Student: The target is the SSB domain of Staphylococcus aureus single-stranded DNA-binding protein: MLNRTILVGRLTRDPELRTTQSGVNVASFTLAVNRTFTNAQGEREADFINIIVFKKQAENVNKYLSKGSLAGVDGRLQTRNYENKEGQRVYVTEVVADSIQFLE

The starting antibody Fv, numbered sequentially along each chain, is: VH: EVQLVQSGAEVKKPGASVKVSCKASGYSFTDGVMHWVRQAPGQGLEWIGGIIIFIGIPKYRQKFQGRVTMTADTSTSTVYMELSSLRSEDTAVYYCARDILLPKVGGKKSYNLVWGQGTLVTVSS VL: DVQVTQSPSSLSASVGDRVTITCRSSQSFDDPLRLTYLSWYLHKPGKAPQLLIYEASNRASGVPDRFSGSGSGTDFTLTISSLQPEDFATYYCMQSPGPVRTFGQGTKVEIK

The two are predicted to dock like this:
Amino acid sequence: MLNRTILVGRLTRDPELRTTQSGVNVASFTLAVNRTFTNAQGEREADFINIIVFKKQAENVNKYLSKGSLAGVDGRLQTRNYENKEGQRVYVTEVVADSIQFLE
Amino acid sequence: EVQLVQSGAEVKKPGASVKVSCKASGYSFTDGVMHWVRQAPGQGLEWIGGIIIFIGIPKYRQKFQGRVTMTADTSTSTVYMELSSLRSEDTAVYYCARDILLPKVGGKKSYNLVWGQGTLVTVSS
Amino acid sequence: DVQVTQSPSSLSASVGDRVTITCRSSQSFDDPLRLTYLSWYLHKPGKAPQLLIYEASNRASGVPDRFSGSGSGTDFTLTISSLQPEDFATYYCMQSPGPVRTFGQGTKVEIK
Repeated sequence: MLNRTILVGRLTRDPELRTTQSGVNVASFTLAVNRTFTNAQGEREADFINIIVFKKQAENVNKYLSKGSLAGVDGRLQTRNYENKEGQRVYVTEVVADSIQFLE
Repeated sequence: EVQLVQSGAEVKKPGASVKVSCKASGYSFTDGVMHWVRQAPGQGLEWIGGIIIFIGIPKYRQKFQGRVTMTADTSTSTVYMELSSLRSEDTAVYYCARDILLPKVGGKKSYNLVWGQGTLVTVSS
Repeated sequence: DVQVTQSPSSLSASVGDRVTITCRSSQSFDDPLRLTYLSWYLHKPGKAPQLLIYEASNRASGVPDRFSGSGSGTDFTLTISSLQPEDFATYYCMQSPGPVRTFGQGTKVEIK
């Protein structure tokens, strides 16, 4: 089946790099993807998309990108869920990047 | 070392078209935006447009919309800019350019700006 | 399109002078991240432009302390606190909230 997501936007903050118990580097960040128009109040809204990237690209994202960096993301949508401290099922949608392009 | 090498100078008559090439080397071609900027005699820099290479989507300044076409050929690492319906006001040096993102230094962003050597386009009768 | 206007168009100055160049955008940039995407460049004939200031006030790597930027909204300033011989050039401000770029018309700083 087909699952492909291509985004261009800016990082909302510096990326977060961590290492899994199995030794895999993982970087995460949120990409602000501006809409092409302004709302009724003259404000430009954005979609905020969670991005996860693994291994060497995770290291590169942490090394090169900062809050406000313009990046391209080519990946796929992925859902996951977990139970929070209140016992509630929380669902998360994110993009798992196959490639990250450093645009600016 | 990143290099951008442009095609040679052109002389055109009003109403004609010109196509300028920009061949990239020393960098992953699919990374980034290739910009086109011109400088007419005695004038400042003017951004024409740019192409987001990995998706092949160009963005143009509105004043050029309808007269300019930007394309990328990944097999030859070459970007093209074609400007049609030329007028004398289009006489300028045309540059391709890109930002090369470098590793952060002291937590600060670091960029290397790379420009082609320029292509003189002269529009005269 | 946003229009960006620099002032002055040119100026004459001596080594050691304090130089101030202003840049005005026709519209306030409305950014959800509240970042200012205004940059300052130095350009000498036959060379690529050099980035001096990004995001209105941050010096690029390797840029001397004499260069500083300030401003927000629609009004921005580049200041050279003590002009050096290598600083005689044309200066551009540029607004780039995304891949679209808008240059000011340039300010030529000439030796007296």

All structures and binding outcomes here are computed predictions, not assay measurements.

What does VL p.Asp30Tyr + VL p.Arg101Met do?

Tutor: It is predicted to be deleterious relative to the start. VL Asp30 originally rests against target Glu43, and VL Arg101 forms a salt bridge with target Glu104. Uncharged methionine cannot keep that bridge, but the variant has no reliable pose, and either mutation could contribute.

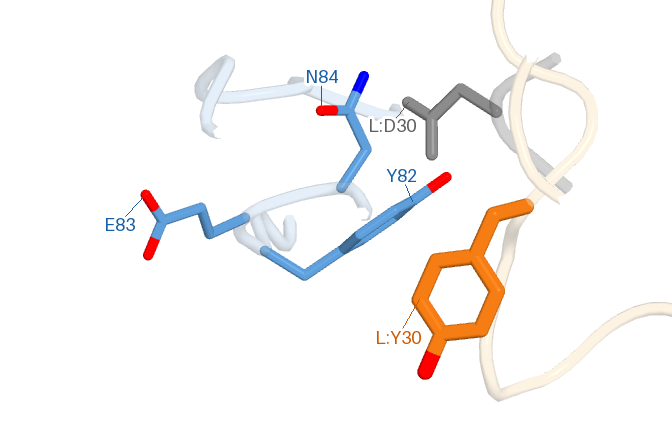
VL p.Asp30Tyr, with the old binder overlaid on the new pose: old side chain gray, new one orange, and target Tyr82, Glu83 and Asn84 blue. Here and below, any dashes link polar atoms that lie close in one sampled model; the text follows the consensus of the predictions, so the two can differ.

Student: What about VH p.Asp31Ser + VL p.Pro32Leu?

Tutor: The pair is predicted to be neutral, so the start remains the running best. VH Ser31, like the aspartate, only grazes the target around Gln101. VL Leu32 trades proline's packing against target Ala46 for faint contact with Asn34 and Arg44.

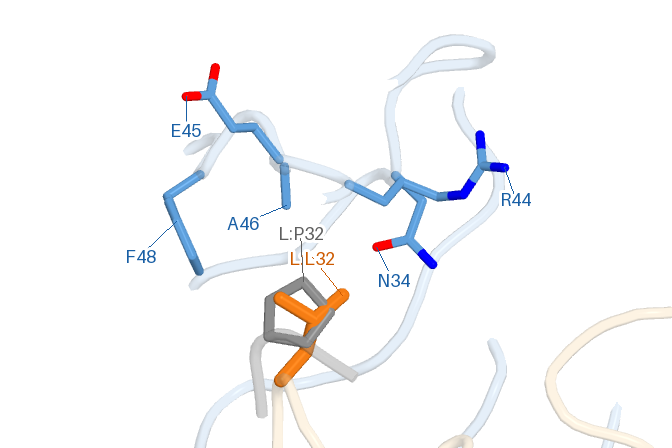
VL p.Pro32Leu beside target Asn34, Arg44 and Ala46.

Student: And VH p.Val33Met + VH p.Pro103Glu?

Tutor: That is expected to hurt. VH Val33 originally brushes target Leu103, while VH Pro103 lies against target Lys63 and Tyr64. Replacing a rigid ring with a flexible, charged side chain may unsettle CDR-H3, though the new pose is too uncertain to tell.

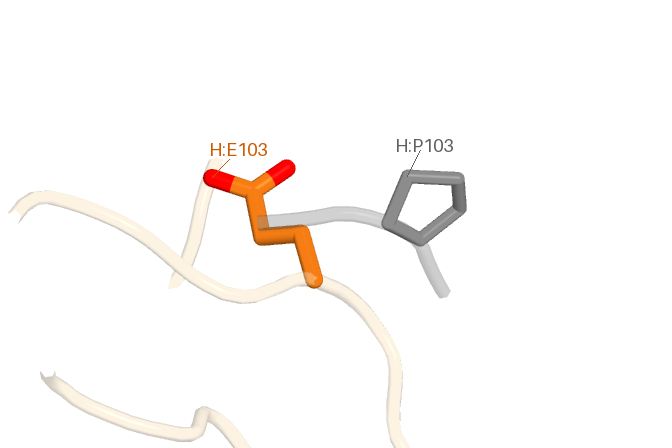
VH p.Pro103Glu, with the old binder overlaid on the new pose and no target residue within drawing distance.

Student: How does VH p.Thr30His + VH p.Leu101Tyr fare?

Tutor: It is predicted to be deleterious. VH Thr30 hardly reaches target Gln101, whereas VH Leu101 nestles against target Tyr64 and Phe102. Tyrosine may be too bulky beside those rings, but there is no dependable pose, and the histidine could also matter.

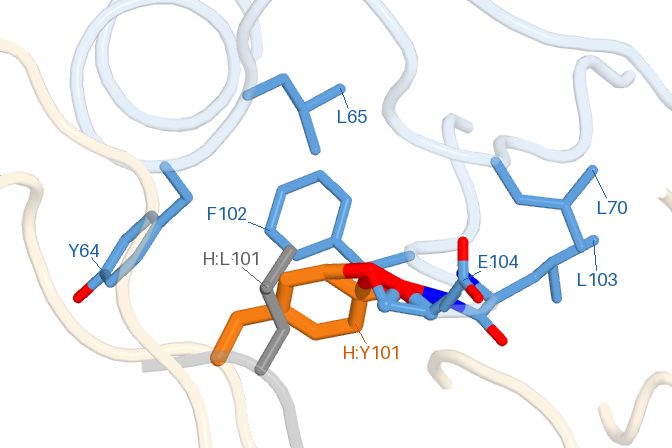
VH p.Leu101Tyr among target Tyr64, Phe102 and Glu104.

Student: What happens with VL p.Arg101Ser alone?

Tutor: This single mutation is expected to hurt. The variant cannot be placed with confidence, and serine lacks the reach and charge that pair arginine with target Glu104. That suggests the arginine matters in the starting design.

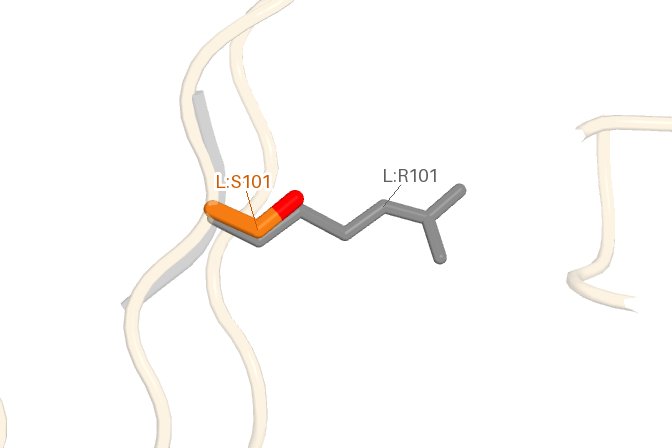
VL p.Arg101Ser, with the old binder overlaid on the new pose and no target residue within drawing distance.

Student: And VH p.Lys109Gln + VL p.Pro99Gln?

Tutor: Together they are predicted to be deleterious. VH Lys109 only skims target Ser66, Gly68 and Ser69, as VL Pro99 does target Leu70. The new pose is uncertain, and such slight contacts don't explain the result.

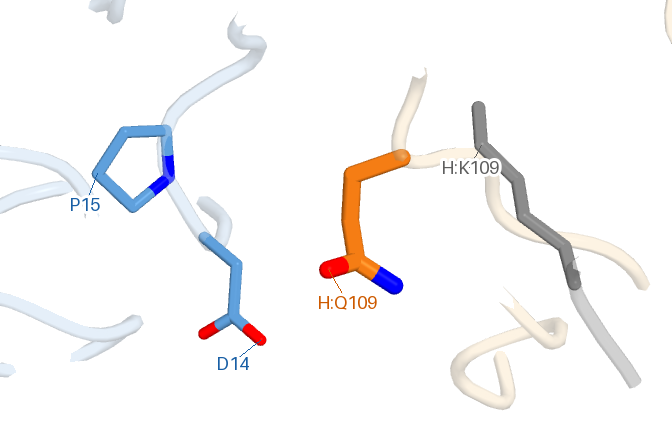
VH p.Lys109Gln near target Asp14 and Pro15, with the old binder overlaid on the new pose.

Student: What about VH p.Leu101Val + VL p.Leu33Ile?

Tutor: This variant is predicted to be beneficial and becomes the running best. VH Val101 keeps leucine's contacts with target Tyr64 and Phe102 and adds Glu104. VL Ile33, in CDR-L1, stays against target Thr12 and Ala32 but exchanges Arg10 for Phe48. Beta-branched hydrophobic side chains may fit these surfaces better, though neither mutation can be credited alone.

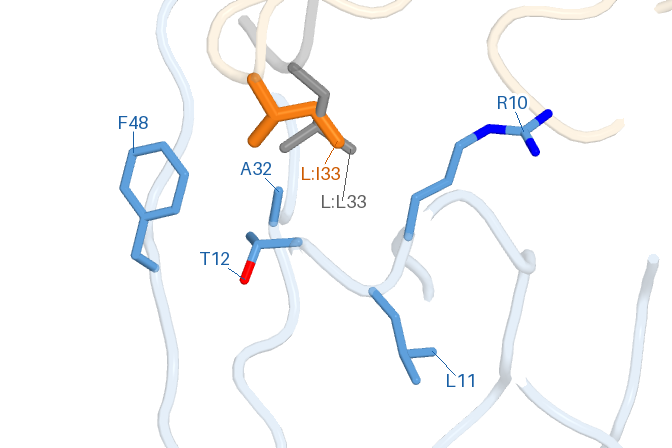
VL p.Leu33Ile beside target Arg10, Thr12, Ala32 and Phe48.

Student: What comes of VH p.Asp31Leu + VH p.Phe54Tyr + VL p.Pro97Glu + VL p.Arg101Asn?

Tutor: They are expected to hurt badly. In the running best, VH Phe54 covers target Ile6, Gly72 and Gln101, the VL Pro97 backbone hydrogen-bonds to target Arg10, and VL Arg101 pairs with target Glu104. Burying a hydroxyl or losing that charge pair could be costly, but no trustworthy pose emerges.

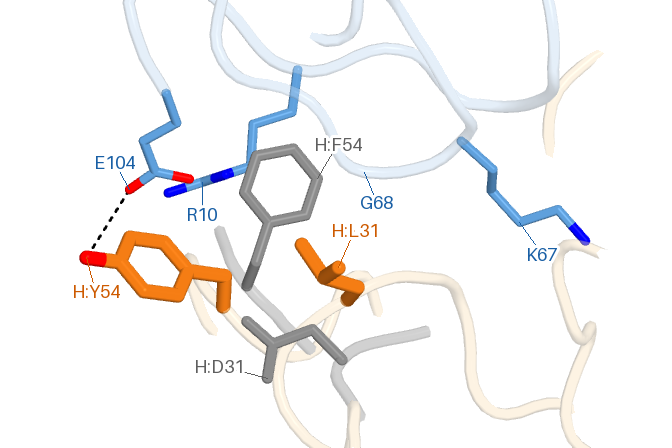
VH p.Phe54Tyr + VH p.Asp31Leu near target Arg10, Lys67, Gly68 and Glu104, with the old binder overlaid on the new pose.

Student: And VH p.Asp31Tyr by itself?

Tutor: It is predicted to be neutral and is not kept. The ring packs against target Gln101, which aspartate scarcely reaches, but VH Val33 loses its packing with target Leu103, perhaps cancelling the gain.

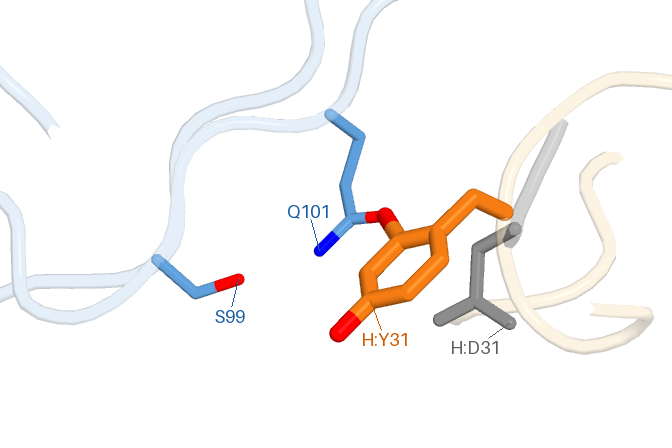
VH p.Asp31Tyr beside target Ser99 and Gln101.

Student: How about VH p.Asp31Asn + VH p.Val101Leu + VH p.Tyr111Thr + VL p.Thr36Val?

Tutor: The combination is expected to hurt. VH Asn31 gains a hydrogen bond to the target Phe102 backbone, and VH Leu101 keeps valine's partners. Neither VH 111 nor VL 36 has steady target contact before or after. Elsewhere, VH Phe54 loses target Ile6 and Gly72, and VH Lys104 loses target Tyr64, which may outweigh the gains.

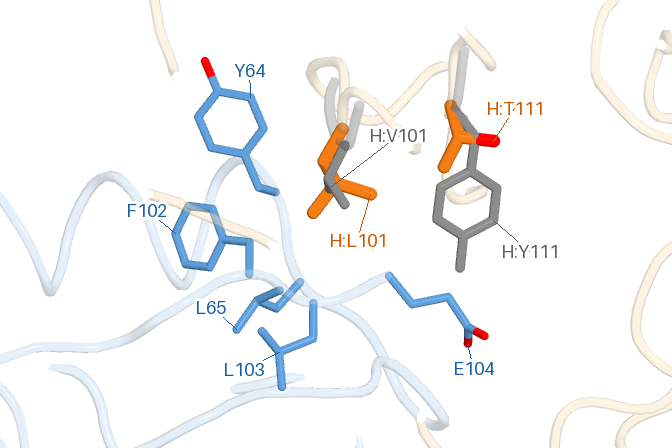
VH p.Val101Leu + VH p.Tyr111Thr near target Tyr64, Phe102 and Glu104.

Student: What does VH p.Ile55Met + VH p.Lys104Val do?

Tutor: It is predicted to be strongly deleterious. VH Ile55 sits against target Ile6, while VH Lys104 hydrogen-bonds to the target backbone at Asn62, Lys63 and Leu65, around a helix end. Lysine's amino group suits exposed carbonyls there, and valine has no equivalent. That is a plausible cause, but the new pose is unreliable and methionine may contribute.

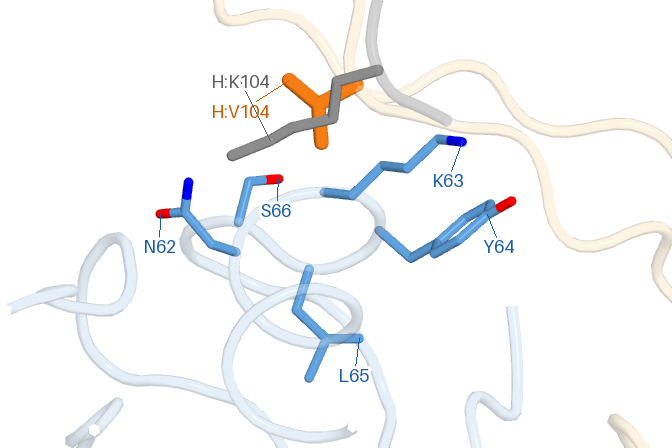
VH p.Lys104Val beside target Asn62, Lys63, Tyr64 and Leu65.

Student: And VH p.Asp99Tyr + VL p.Gly98Phe?

Tutor: This pair is expected to help greatly, and both mutations carry forward. VH Asp99 puts a negative charge near target Glu104, whereas tyrosine packs against that residue. In CDR-L3, VL Phe98 covers target Val8 and Leu70, where glycine offers almost nothing. VH His35 also gains a hydrogen bond to the target Glu104 backbone, although VL Pro97 loses its bond to target Arg10. Relieved repulsion and added hydrophobic burial may both contribute.

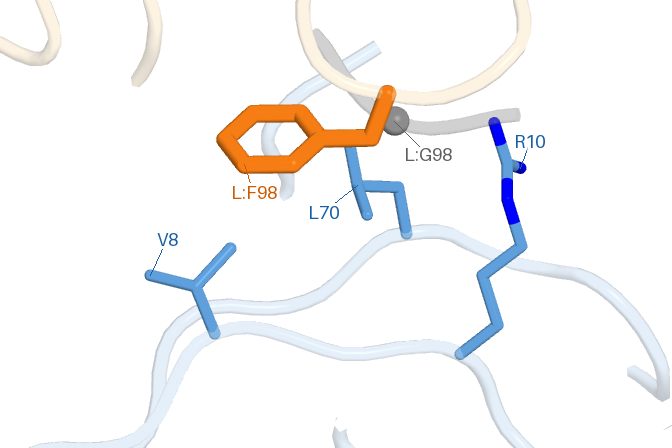
VL p.Gly98Phe beside target Val8, Arg10 and Leu70.

Student: What about VH p.Asp31Asn + VH p.Ser110Arg + VH p.Tyr111Ile + VL p.Tyr37Leu?

Tutor: The set is predicted to be beneficial, giving a new running best. Unlike aspartate, VH Asn31 packs against target Phe102 and hydrogen-bonds to its backbone. VH Ile111 and VL Leu37 retain the tyrosines' contacts with target Glu104 and Arg10, respectively, while VH 110 still makes no steady contact. VL Arg101 loses its salt bridge, so that bond seems dispensable here. The same asparagine appears in an earlier deleterious variant, so its company matters.

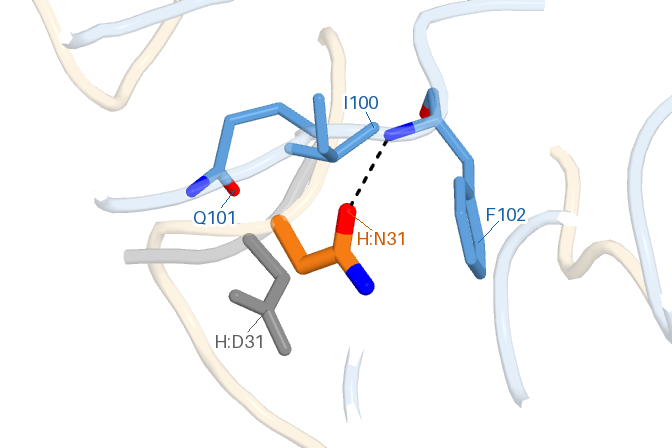
VH p.Asp31Asn beside target Ile100, Gln101 and Phe102.

Student: How does VH p.Val33Ile fare?

Tutor: It is expected to help slightly and joins the running best. Both side chains meet target Leu103 from CDR-H1; isoleucine's extra carbon may fill the space a little better.

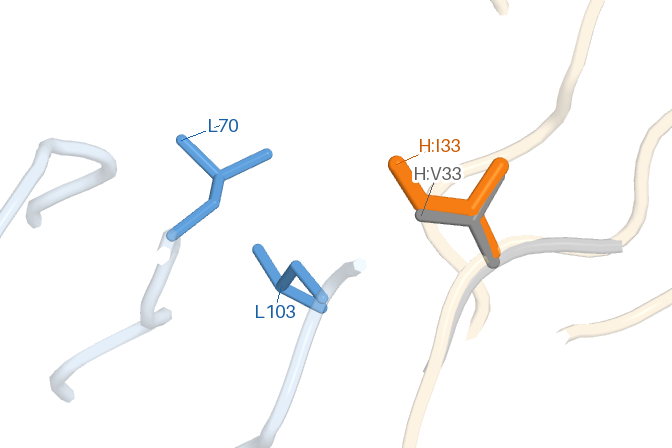
VH p.Val33Ile near target Leu70 and Leu103.

Student: And VH p.Asn31Val?

Tutor: That is predicted to be deleterious, so asparagine stays. Valine loses the hydrogen bond and packing with target Phe102 and merely brushes Gln101. VH Ile52 and VH Phe54 lose contacts too, suggesting that the amide helps seat neighbouring CDR-H2.

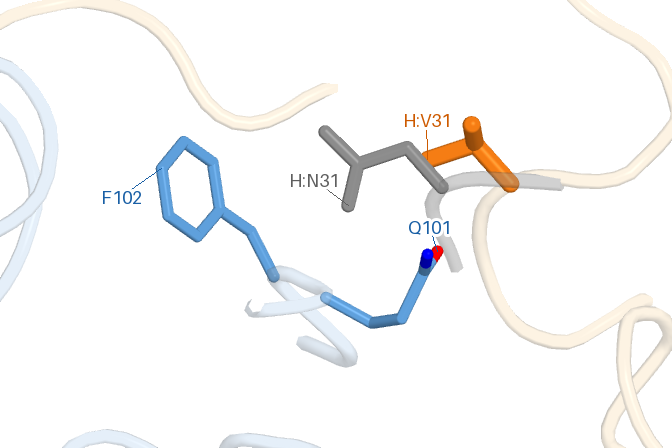
VH p.Asn31Val beside target Gln101 and Phe102.

Student: Which design is best overall?

Tutor: The one combining VH p.Asp31Asn + VH p.Val33Ile + VH p.Asp99Tyr + VH p.Leu101Val + VH p.Ser110Arg + VH p.Tyr111Ile + VL p.Leu33Ile + VL p.Tyr37Leu + VL p.Gly98Phe. It is predicted to be far better than the start, with a confidently modelled interface.

Its sequence is: VH: EVQLVQSGAEVKKPGASVKVSCKASGYSFTNGIMHWVRQAPGQGLEWIGGIIIFIGIPKYRQKFQGRVTMTADTSTSTVYMELSSLRSEDTAVYYCARYIVLPKVGGKKRINLVWGQGTLVTVSS VL: DVQVTQSPSSLSASVGDRVTITCRSSQSFDDPIRLTLLSWYLHKPGKAPQLLIYEASNRASGVPDRFSGSGSGTDFTLTISSLQPEDFATYYCMQSPFPVRTFGQGTKVEIK

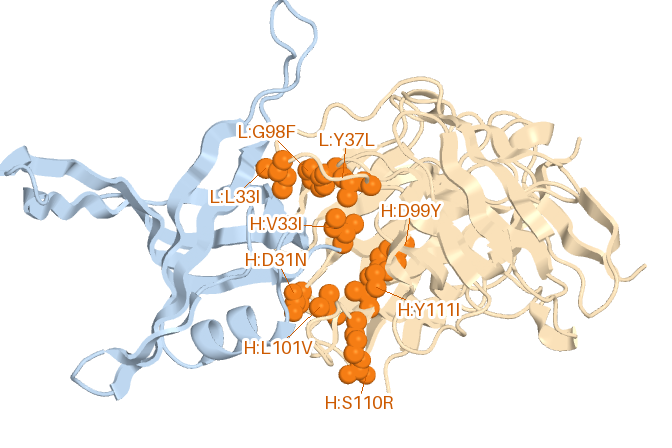
The whole final complex, target pale blue and binder pale orange, with side chains that differ from the start as orange spheres.

Student: So what does this target want from a binder?

Tutor: The predictions favor hydrophobic cover for its strands and nearby loops: VL Phe98 on target Val8 and Leu70, VH Phe54 and VH Ile55 on target Ile6, VH Ile33 and VH Ile52 on target Leu103, and VL Ile33 on target Phe48. They also favor compact VH Val101 against target Tyr64 and Phe102, uncharged VH Tyr99 beside target Glu104, and hydrogen bonds to the target backbone from VH Asn31 and VH Lys104.

They disfavor valine at VH 31 and, in the starting design, serine at VL 101. Less certainly, since these mutations come in combinations, they argue against negative charge at VH 99 or VH 103, a bulky ring at VH 101, and giving up the lysine at VH 104.